# Tuning a nanobody against a cyanobacterial serine acetyltransferase

The residue to find first is an arginine on a loop of the target, serine acetyltransferase from Cyanophyceae. All three CDRs of the starting nanobody gather around it. The structures and binding effects described here are all computed, and none has been measured in an experiment.

Target sequence: MRNALKKTLQLITLPLLLPFLVSNQRSVIFSDVRRWSNIYNLTNQNDLNNLLYLLLQKEFRSLYYYRIHQGNLFGVIIATPLSFIFKKEENLYIWCKNIGSGLFIQHGFSTVISAKSVGDNCWINQQVTVGHNGVGNSPTIGNNVAIRAGAKVIGDIKIGDNVIIGANAVVVKDIPPNCVVVGVPAYIIKRDGIKVYEKLT

Starting nanobody: QVQLVESGGGLVQVGGSLRLSCVVSGSGVDLDFIGWYRQAPGKRREMVADILGDDFIHYAGSVKGRFTISRDNAKKTSYLQMNNVKPEDTGVYYCRLDYYGAYWGQGTQVTVSS

Predicted structure:
């Protein structure tokens, strides 16, 4: 089903299609587009139209430029002058060599993502710090991890798949898969769907 | 297996109030990370109110002070109390639960008329 206003707004970001078309990052960018489109409930549209719509949003542009910069030089050269016109979220820093597909950044301000790697389909809110406590001492984030507003994930630690890190939690130790953690320092309140109270070790 | 069903939508006059409900079903489910989103016609679905753990609640700026999210874990029900509604509050309201993935309800229509 078409939306005339949505299509009109997509013409504004049409220039940002150029870096995408020459980039070797098209597959992962479309994976991001599909994930963001599902969360936004953007139904009955193709991936290119959804890409142009999502490029209206600064948080998505931050991820988009990150993807382009992970790719070939031609994409980077074309995207660089465009980034002065179509600015990214300036208070959002993505410093990670490997981020899996479908990263969703909700609000995104005052956020640093400095990790060894981030898995697929993660969800990261605002005022989050994923950071190191020394050179090479950065977190490894699994798949389908949710990091809620204000959380801190610091050090050479491993966050397992399907973990939820609650708002303002401070995580400085490994978290097993399928856990929900909260608090300062963080502790496990749910493991494999069962309510618990367990310290991290 | 996890299912979310919204109810309580309808027609409300500007300045009025409406209470939405979201009933969650599923074995072992809780509402520790539940929220409400809305989608106006032709727009994207956007956050209205979110519980982000330990009763840390985040509201969209456009509804802060007018809307209140709450939950009753015993009844597995979340509520969105909408007060002093405005025409821009018109849309489909969805609840969302984080429980080893994101789960969405099918939505309930709210229409604000003058």
């Amino acid at each position: 089903m078409r939306n005339a206003l949505k299509k009109t707004l997509q013409l504004i970001t049409l220039p940002l299609l150029l870096p995408f078309l020459v980039s070797n990052q098209r597959s992962v960018i479309f994976s991001d587009v599909r994930r963001w489109s599902n969360i936004y409930n953007l139904t009955n549209q193709n991936d290119l139209n959804n890409l142009l719509y999502l490029l209206l949003q600064k948080e998505f542009r931050s991820l988009y430029y990150y993807r382009i910069h992970q790719g070939n030089l031609f994409g980077v050269i074309i995207a660089t002058p465009l980034s002065f016109i179509f600015k990214k979220e300036e208070n959002l820093y993505i410093w990670c060599k490997n981020i899996g597909s479908g990263l969703f950044i909700q609000h995104g301000f005052s956020t640093v993502i400095s990790a060894k790697s981030v898995g697929d389909n993660c969800w990261i809110n605002q005022q989050v710090t994923v950071g190191h406590n020394g050179v090479g001492n950065s977190p490894t984030i699994g798949n389908n991890v949710a990091i809620r507003a204000g959380a801190k994930v610091i050090g050479d630690i491993k966050i397992g798949d399907n973990v939820i890190i609650g708002a303002n939690a401070v995580v400085v130790k490994d978290i097993p898969p399928n856990c929900v953690v909260v608090g300062v320092p963080a502790y496990i309140i749910k493991r494999d769907g069962i309510k618990v109270y367990e310290k991290l070790t | 297996q996890v299912q979310l069903v919204e109810s309580g939508g309808g027609l409300v006059q500007v300045g009025g109030s409406l209470r939405l409900s979201c009933v969650v079903s599923g074995s072992g489910v809780d509402l520790d990370f539940i929220g409400w989103y809305r989608q106006a016609p032709g727009k994207r679905r956007e956050m209205v109110a979110d519980i982000l753990g330990d009763d840390f609640i985040h509201y969209a700026g456009s509804v802060k002070g007018r809307f209140t999210i709450s939950r009753d874990n015993a009844k597995k029900t979340s509520y969105l109390q909408m007060n002093n509604v405005k025409p821009e509050d018109t849309g489909v309201y969805y609840c969302r639960l984080d429980y080893y993935g994101a789960y969405w309800g099918q939505g309930t229509q709210v229409t604000v008329s003058s």

Numbering runs sequentially along each chain, with no antibody scheme. The arginine is target R148: binder F33 and L52 lie against it, D98 forms a salt bridge with it, and R96 brings a like charge close by. To one side, binder D30 pairs with target K190, and binder Y100 reaches the target loops bearing N178, D192 and G193. Elsewhere, the binder's framework meets the target from N38 to N41.

## H to F at position 58

The predicted interaction gains a great deal of strength over the starting design. In CDR2, the histidine rests against target H107, whereas the phenylalanine settles against target A149. Binder W104 also loses touch with target I39. A nonpolar ring beside an alanine methyl group plausibly makes the better match, with no polar atoms to bury. This variant becomes the working design.

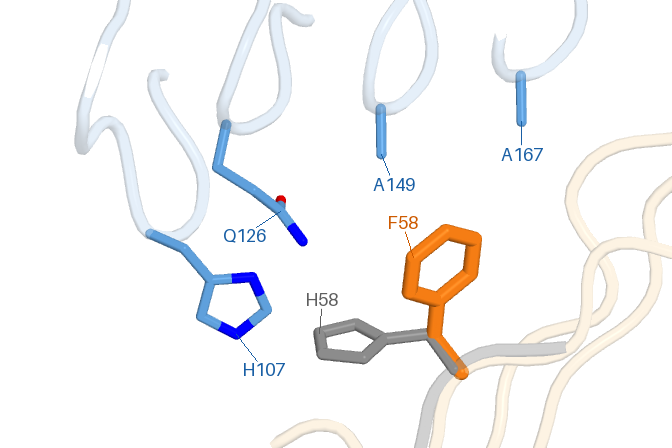
H to F at position 58, with the old side chain in gray, the new one in orange, and target H107, Q126, A149 and A167 in blue. Dashes in these pictures mark polar contacts in a single prediction; the text follows the consensus of the predictions, so the two can differ.

## D to E at position 98

This change is predicted to be highly detrimental to binding. The longer CDR3 acid keeps the salt bridge to target R148 and adds packing against target I164, but binder F33 loses its contact with the arginine. The extra methylene may disturb the arrangement there, though the contacts hardly account for so large a drop. D98 stays.

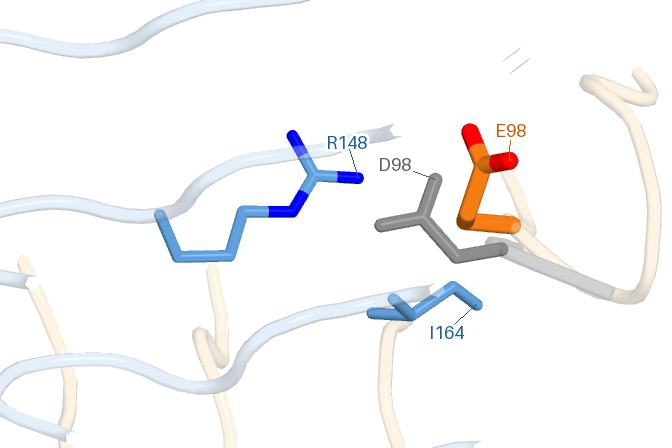
D to E at position 98, beside target R148 and I164.

## Y to N at position 100

Checked computationally, this looks like a major downgrade. The CDR3 tyrosine lies across target N178, D192 and G193 and hydrogen-bonds to the backbone at D192 and G193. Asparagine is probably too short to do the same, but the variant cannot be placed reliably, so its contacts are unknown. The working design keeps Y100.

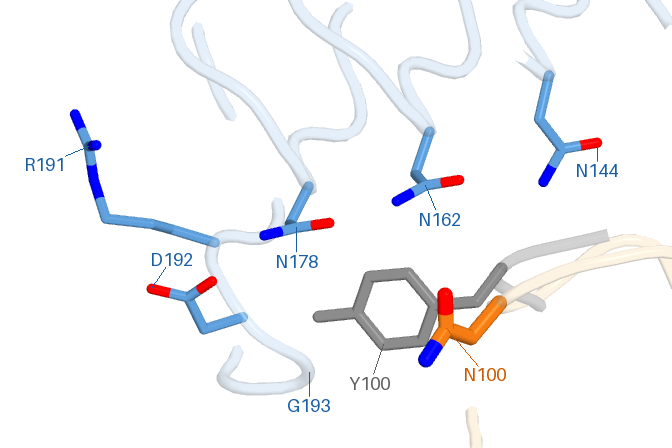
Y to N at position 100, laid onto the earlier design's pose near target N178, D192 and G193.

## Y to I at position 100

Predicted affinity decreases relative to the working design. Isoleucine only grazes target D192 and G193, and binder F33 again comes away from target R148. A branched aliphatic side chain has neither the reach nor the hydroxyl of tyrosine, which likely matters in this design. The change is dropped.

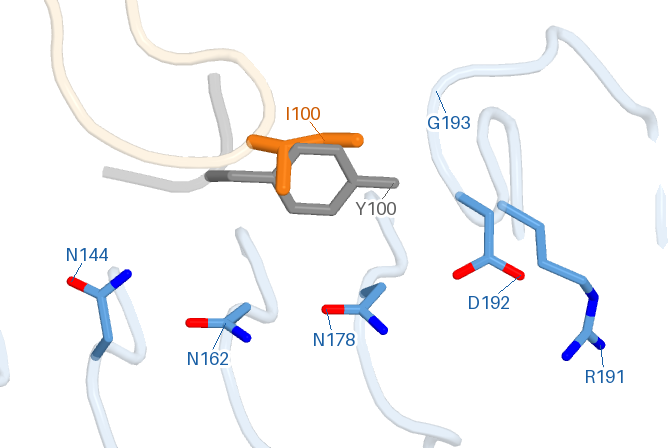
Y to I at position 100, with target N178, D192 and G193.

## G to N at position 28, L to F at position 52, and Y to N at position 100

The short version for these three together: much worse predicted binding. In the working design, G28 brushes target K190 and G193, L52 leans on target R148 and shares a backbone hydrogen bond with target A167, and Y100 holds its loop contacts. The variant has no dependable pose. N100 was costly alone and could be sufficient explanation, so we learn little about the other two changes. None is kept.

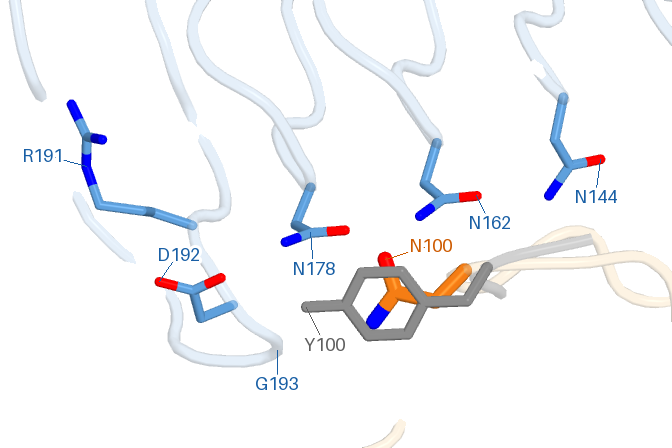
The Y to N change at position 100, superimposed on the earlier pose beside target N178, D192 and G193.

## D to Y at position 50

My reading of the prediction is that this weakens binding severely. The CDR2 aspartate makes only glancing contact with target Q106, yet with tyrosine the complex has no well-defined arrangement. Perhaps the ring crowds the interface, or perhaps the acid helps by being near target R148; the contacts do not settle it. D50 stays.

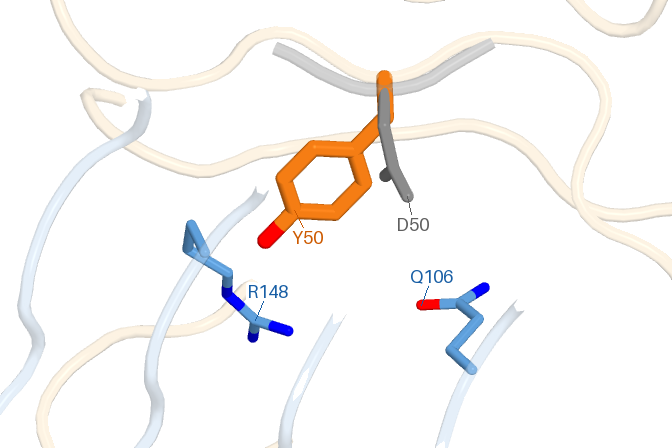
D to Y at position 50, laid onto the earlier pose with target Q106 and R148.

## D to Y at position 30

The modelled interaction loses a great deal of strength against the working design. D30, in CDR1, forms a salt bridge with target K190 and rests against target K195. Tyrosine removes a negative charge beside these lysines, a reasonable explanation, although the variant's own placement is too uncertain to interpret. The aspartate is retained.

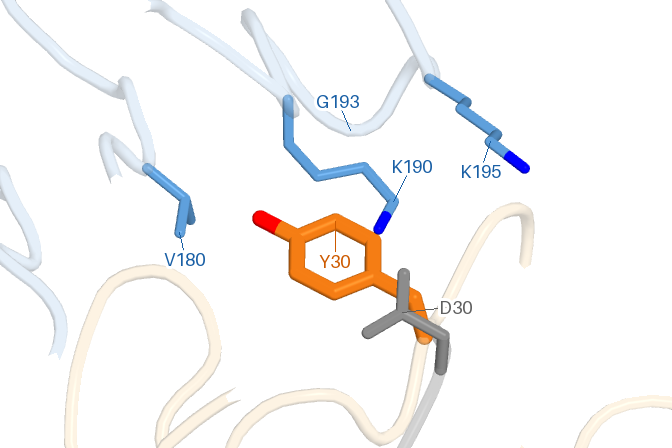
D to Y at position 30, among target V180, K190, G193 and K195.

## D to L at position 54, F to Q at position 56, and D to E at position 98

Together, these changes are predicted to benefit binding. In CDR2, L54 packs against target V182, which the aspartate scarcely reached. F56 simply lay against target A167 and N168; glutamine stays against A167 and hydrogen-bonds to its backbone and to N168. Binder R44 also gains packing with target Q57.

E98 behaves as before, bridging to target R148 and touching target I164, while binder F33 loses the arginine. Since E98 hurt alone, the CDR2 changes may be compensating, but this variant cannot apportion credit. All three enter the working design.

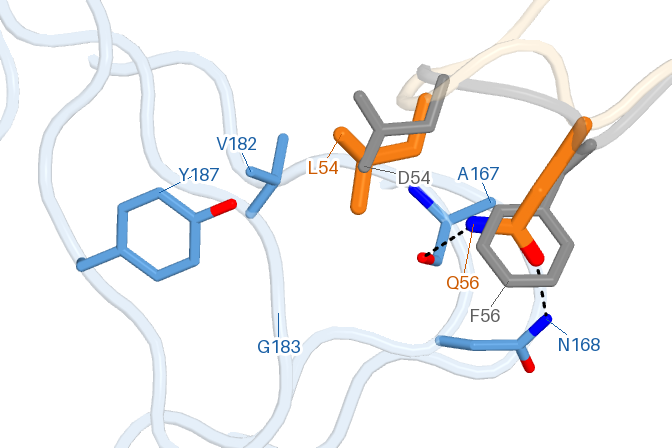
F to Q at position 56 and D to L at position 54, with target A167, N168 and V182.

## R to K at position 96

In the computed comparison, this looks like a wash. Lysine gives up the CDR3 arginine's packing against target W123 and still puts a positive charge near target R148. That packing apparently contributes little, and any cost of the like charges remains untested. R96 stays.

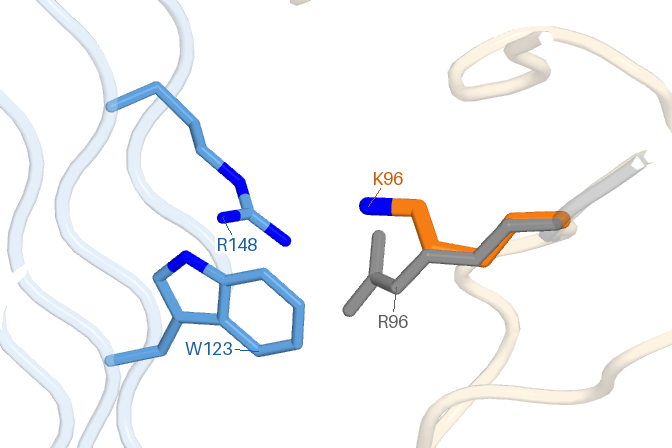
R to K at position 96, near target W123 and R148.

## Q to F at position 56

Expected affinity falls with this reversion. Phenylalanine still contacts target A167 and N168, but the hydrogen bonds are gone, as is the packing of binder R44 against target Q57. This isolates one part of the earlier triple change: glutamine helps in its own right, probably because its amide satisfies polar groups on the target loop. Q56 is kept.

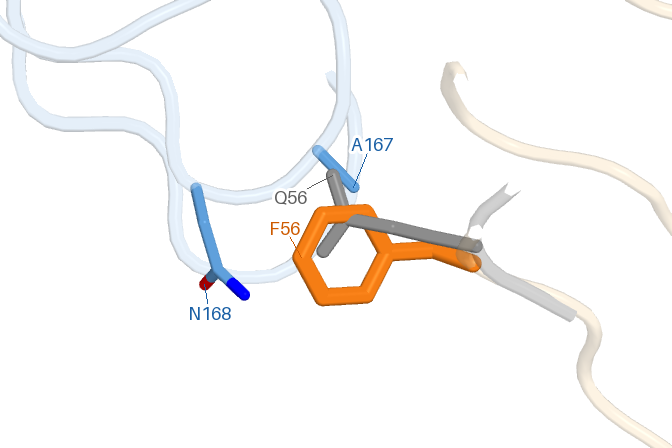
Q to F at position 56, beside target A167 and N168.

## L to V at position 52

In brief, binding is predicted to be far worse. Locally little seems amiss, since valine keeps the contact with target R148 and the backbone hydrogen bond to target A167, and even packs against that alanine. The losses lie elsewhere: binder E98 gives up its salt bridge to target R148, binder Y37 its hydrogen bond to target Q106, and binder F58 the contact it now has with target A167. I suspect the shorter, beta-branched side chain alters how the nanobody seats. L52 stays.

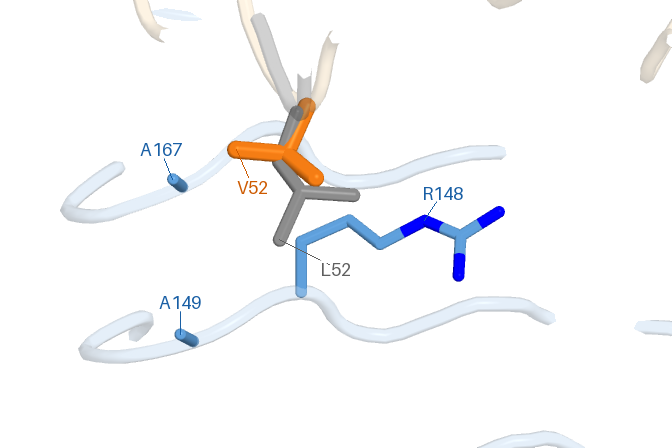
L to V at position 52, with target R148, A149 and A167.

## Y to N at position 100, alongside L54, Q56 and E98

Going by the model, this leaves binding about unchanged. The tyrosine's packing and hydrogen bonds to the backbone of target N178, D192 and G193 give way to a faint touch on G193. The same change was very damaging earlier, so the revised interface may depend less on this loop contact, though the contacts alone do not show why. With nothing gained, Y100 remains.

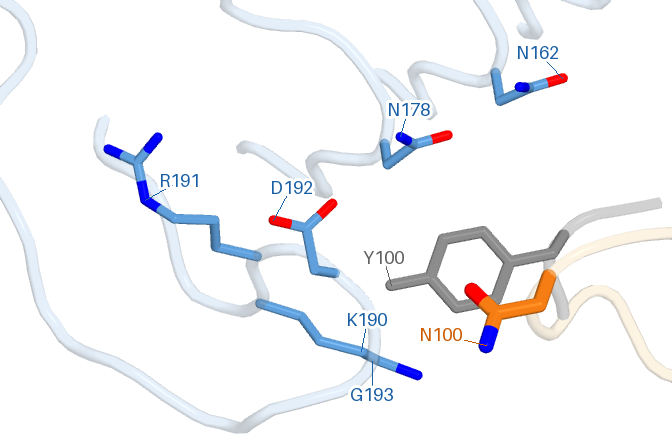
Y to N at position 100, near target N178, K190, D192 and G193.

## Y to V at position 99

The computed interaction gains strength over the working design. This CDR3 position hardly engages the target: tyrosine skims target K190 and G193, and valine skims only K190. The new feature is a hydrogen bond from the backbone of binder G28 to that lysine, suggesting that the smaller side chain lets CDR1 settle closer. V99 is carried forward.

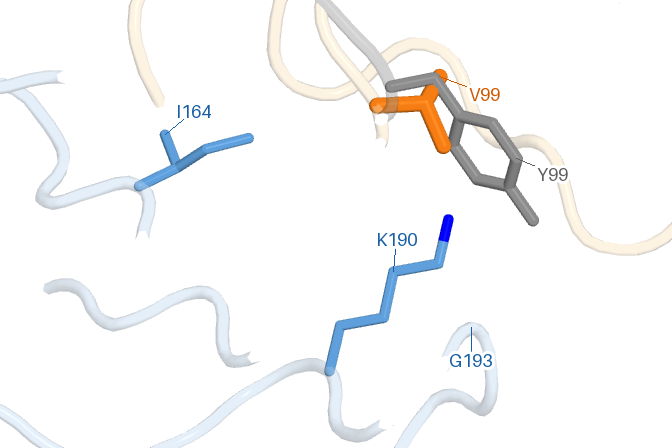
Y to V at position 99, with target I164, K190 and G193.

## V to A at position 29

This change is predicted to be roughly neutral for binding. The CDR1 valine has only marginal contact with target K190, and alanine has no persistent target contact, so there seems little to lose. The working design keeps V29.

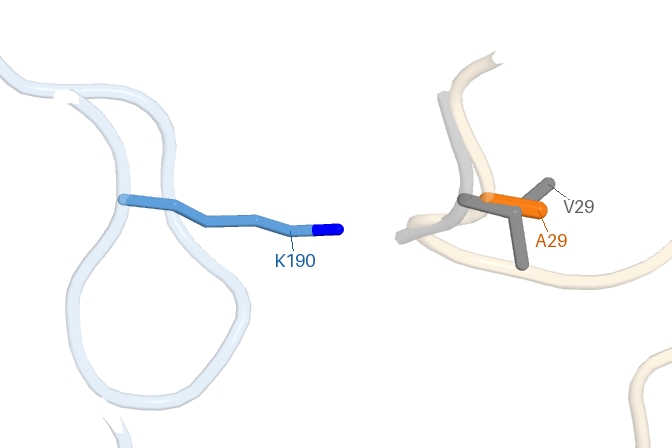
V to A at position 29, beside target K190.

## D to S at position 30

Once modelled, this looks like a steep downgrade. Serine cannot replace the salt bridge to target K190, and no trustworthy pose emerges. A small polar residue and a large aromatic one have now both fared badly here, which points to lost charge as the shared cause. D30 stays.

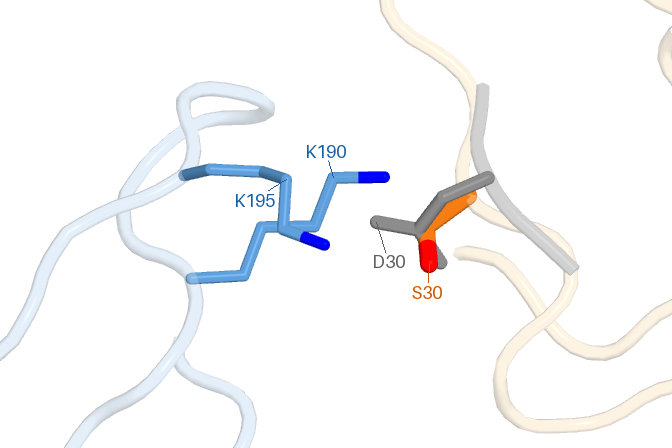
D to S at position 30, overlaid on the earlier pose with target K190 and K195.

## E to Y at position 98

Predicted affinity drops sharply from that of the working design. Glutamate pairs with target R148 and lies against target I164, while the tyrosine variant cannot be positioned with confidence. Losing the acid probably leaves target R148 and binder R96 without a nearby countercharge, and the ring's bulk may add to the trouble. E98 is retained.

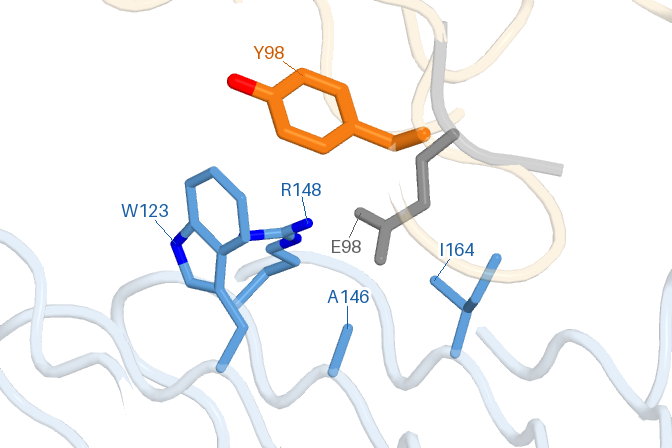
E to Y at position 98, laid onto the earlier pose among target W123, A146, R148 and I164.

## The final design and what this target wants

The best design overall carries L54, Q56, F58, E98 and V99. It is predicted to bind far better than the start, with a confidently modelled interface.

Final nanobody: QVQLVESGGGLVQVGGSLRLSCVVSGSGVDLDFIGWYRQAPGKRREMVADILGLDQIFYAGSVKGRFTISRDNAKKTSYLQMNNVKPEDTGVYYCRLEVYGAYWGQGTQVTVSS

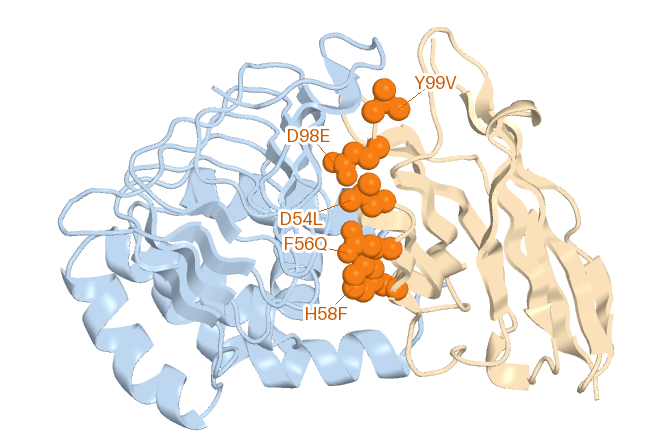
The whole final complex, with the target in pale blue, the binder in pale orange, and side chains that differ from the start as orange spheres.

The predictions favor an acid at binder position 30 for target K190 and another at 98 for target R148. Glutamate at 98 is not an established improvement, since it did much worse than aspartate alone and entered only with other changes. Binder F33 and L52 also lie against the arginine in the final model, and leucine is strongly preferred to valine at 52.

Along the rest of CDR2, the models favor a nonpolar ring at 58 against target A149 and A167, and a hydrogen-bonding amide at 56 for target A167 and N168. Leucine at 54 suits target V182 chemically, though it was never tested alone. In CDR3, valine is preferred to tyrosine at 99, and tyrosine is the safest choice at 100, where its importance depends on the surrounding design. Binder framework residues Y37, Q39, R44, R45 and Y94 supply further contacts, but none was varied.

The predictions argue against removing either salt-bridging acid, shortening L52 to valine, or putting tyrosine at 50. They also caution against assuming that a change tolerated in one design will be tolerated in another.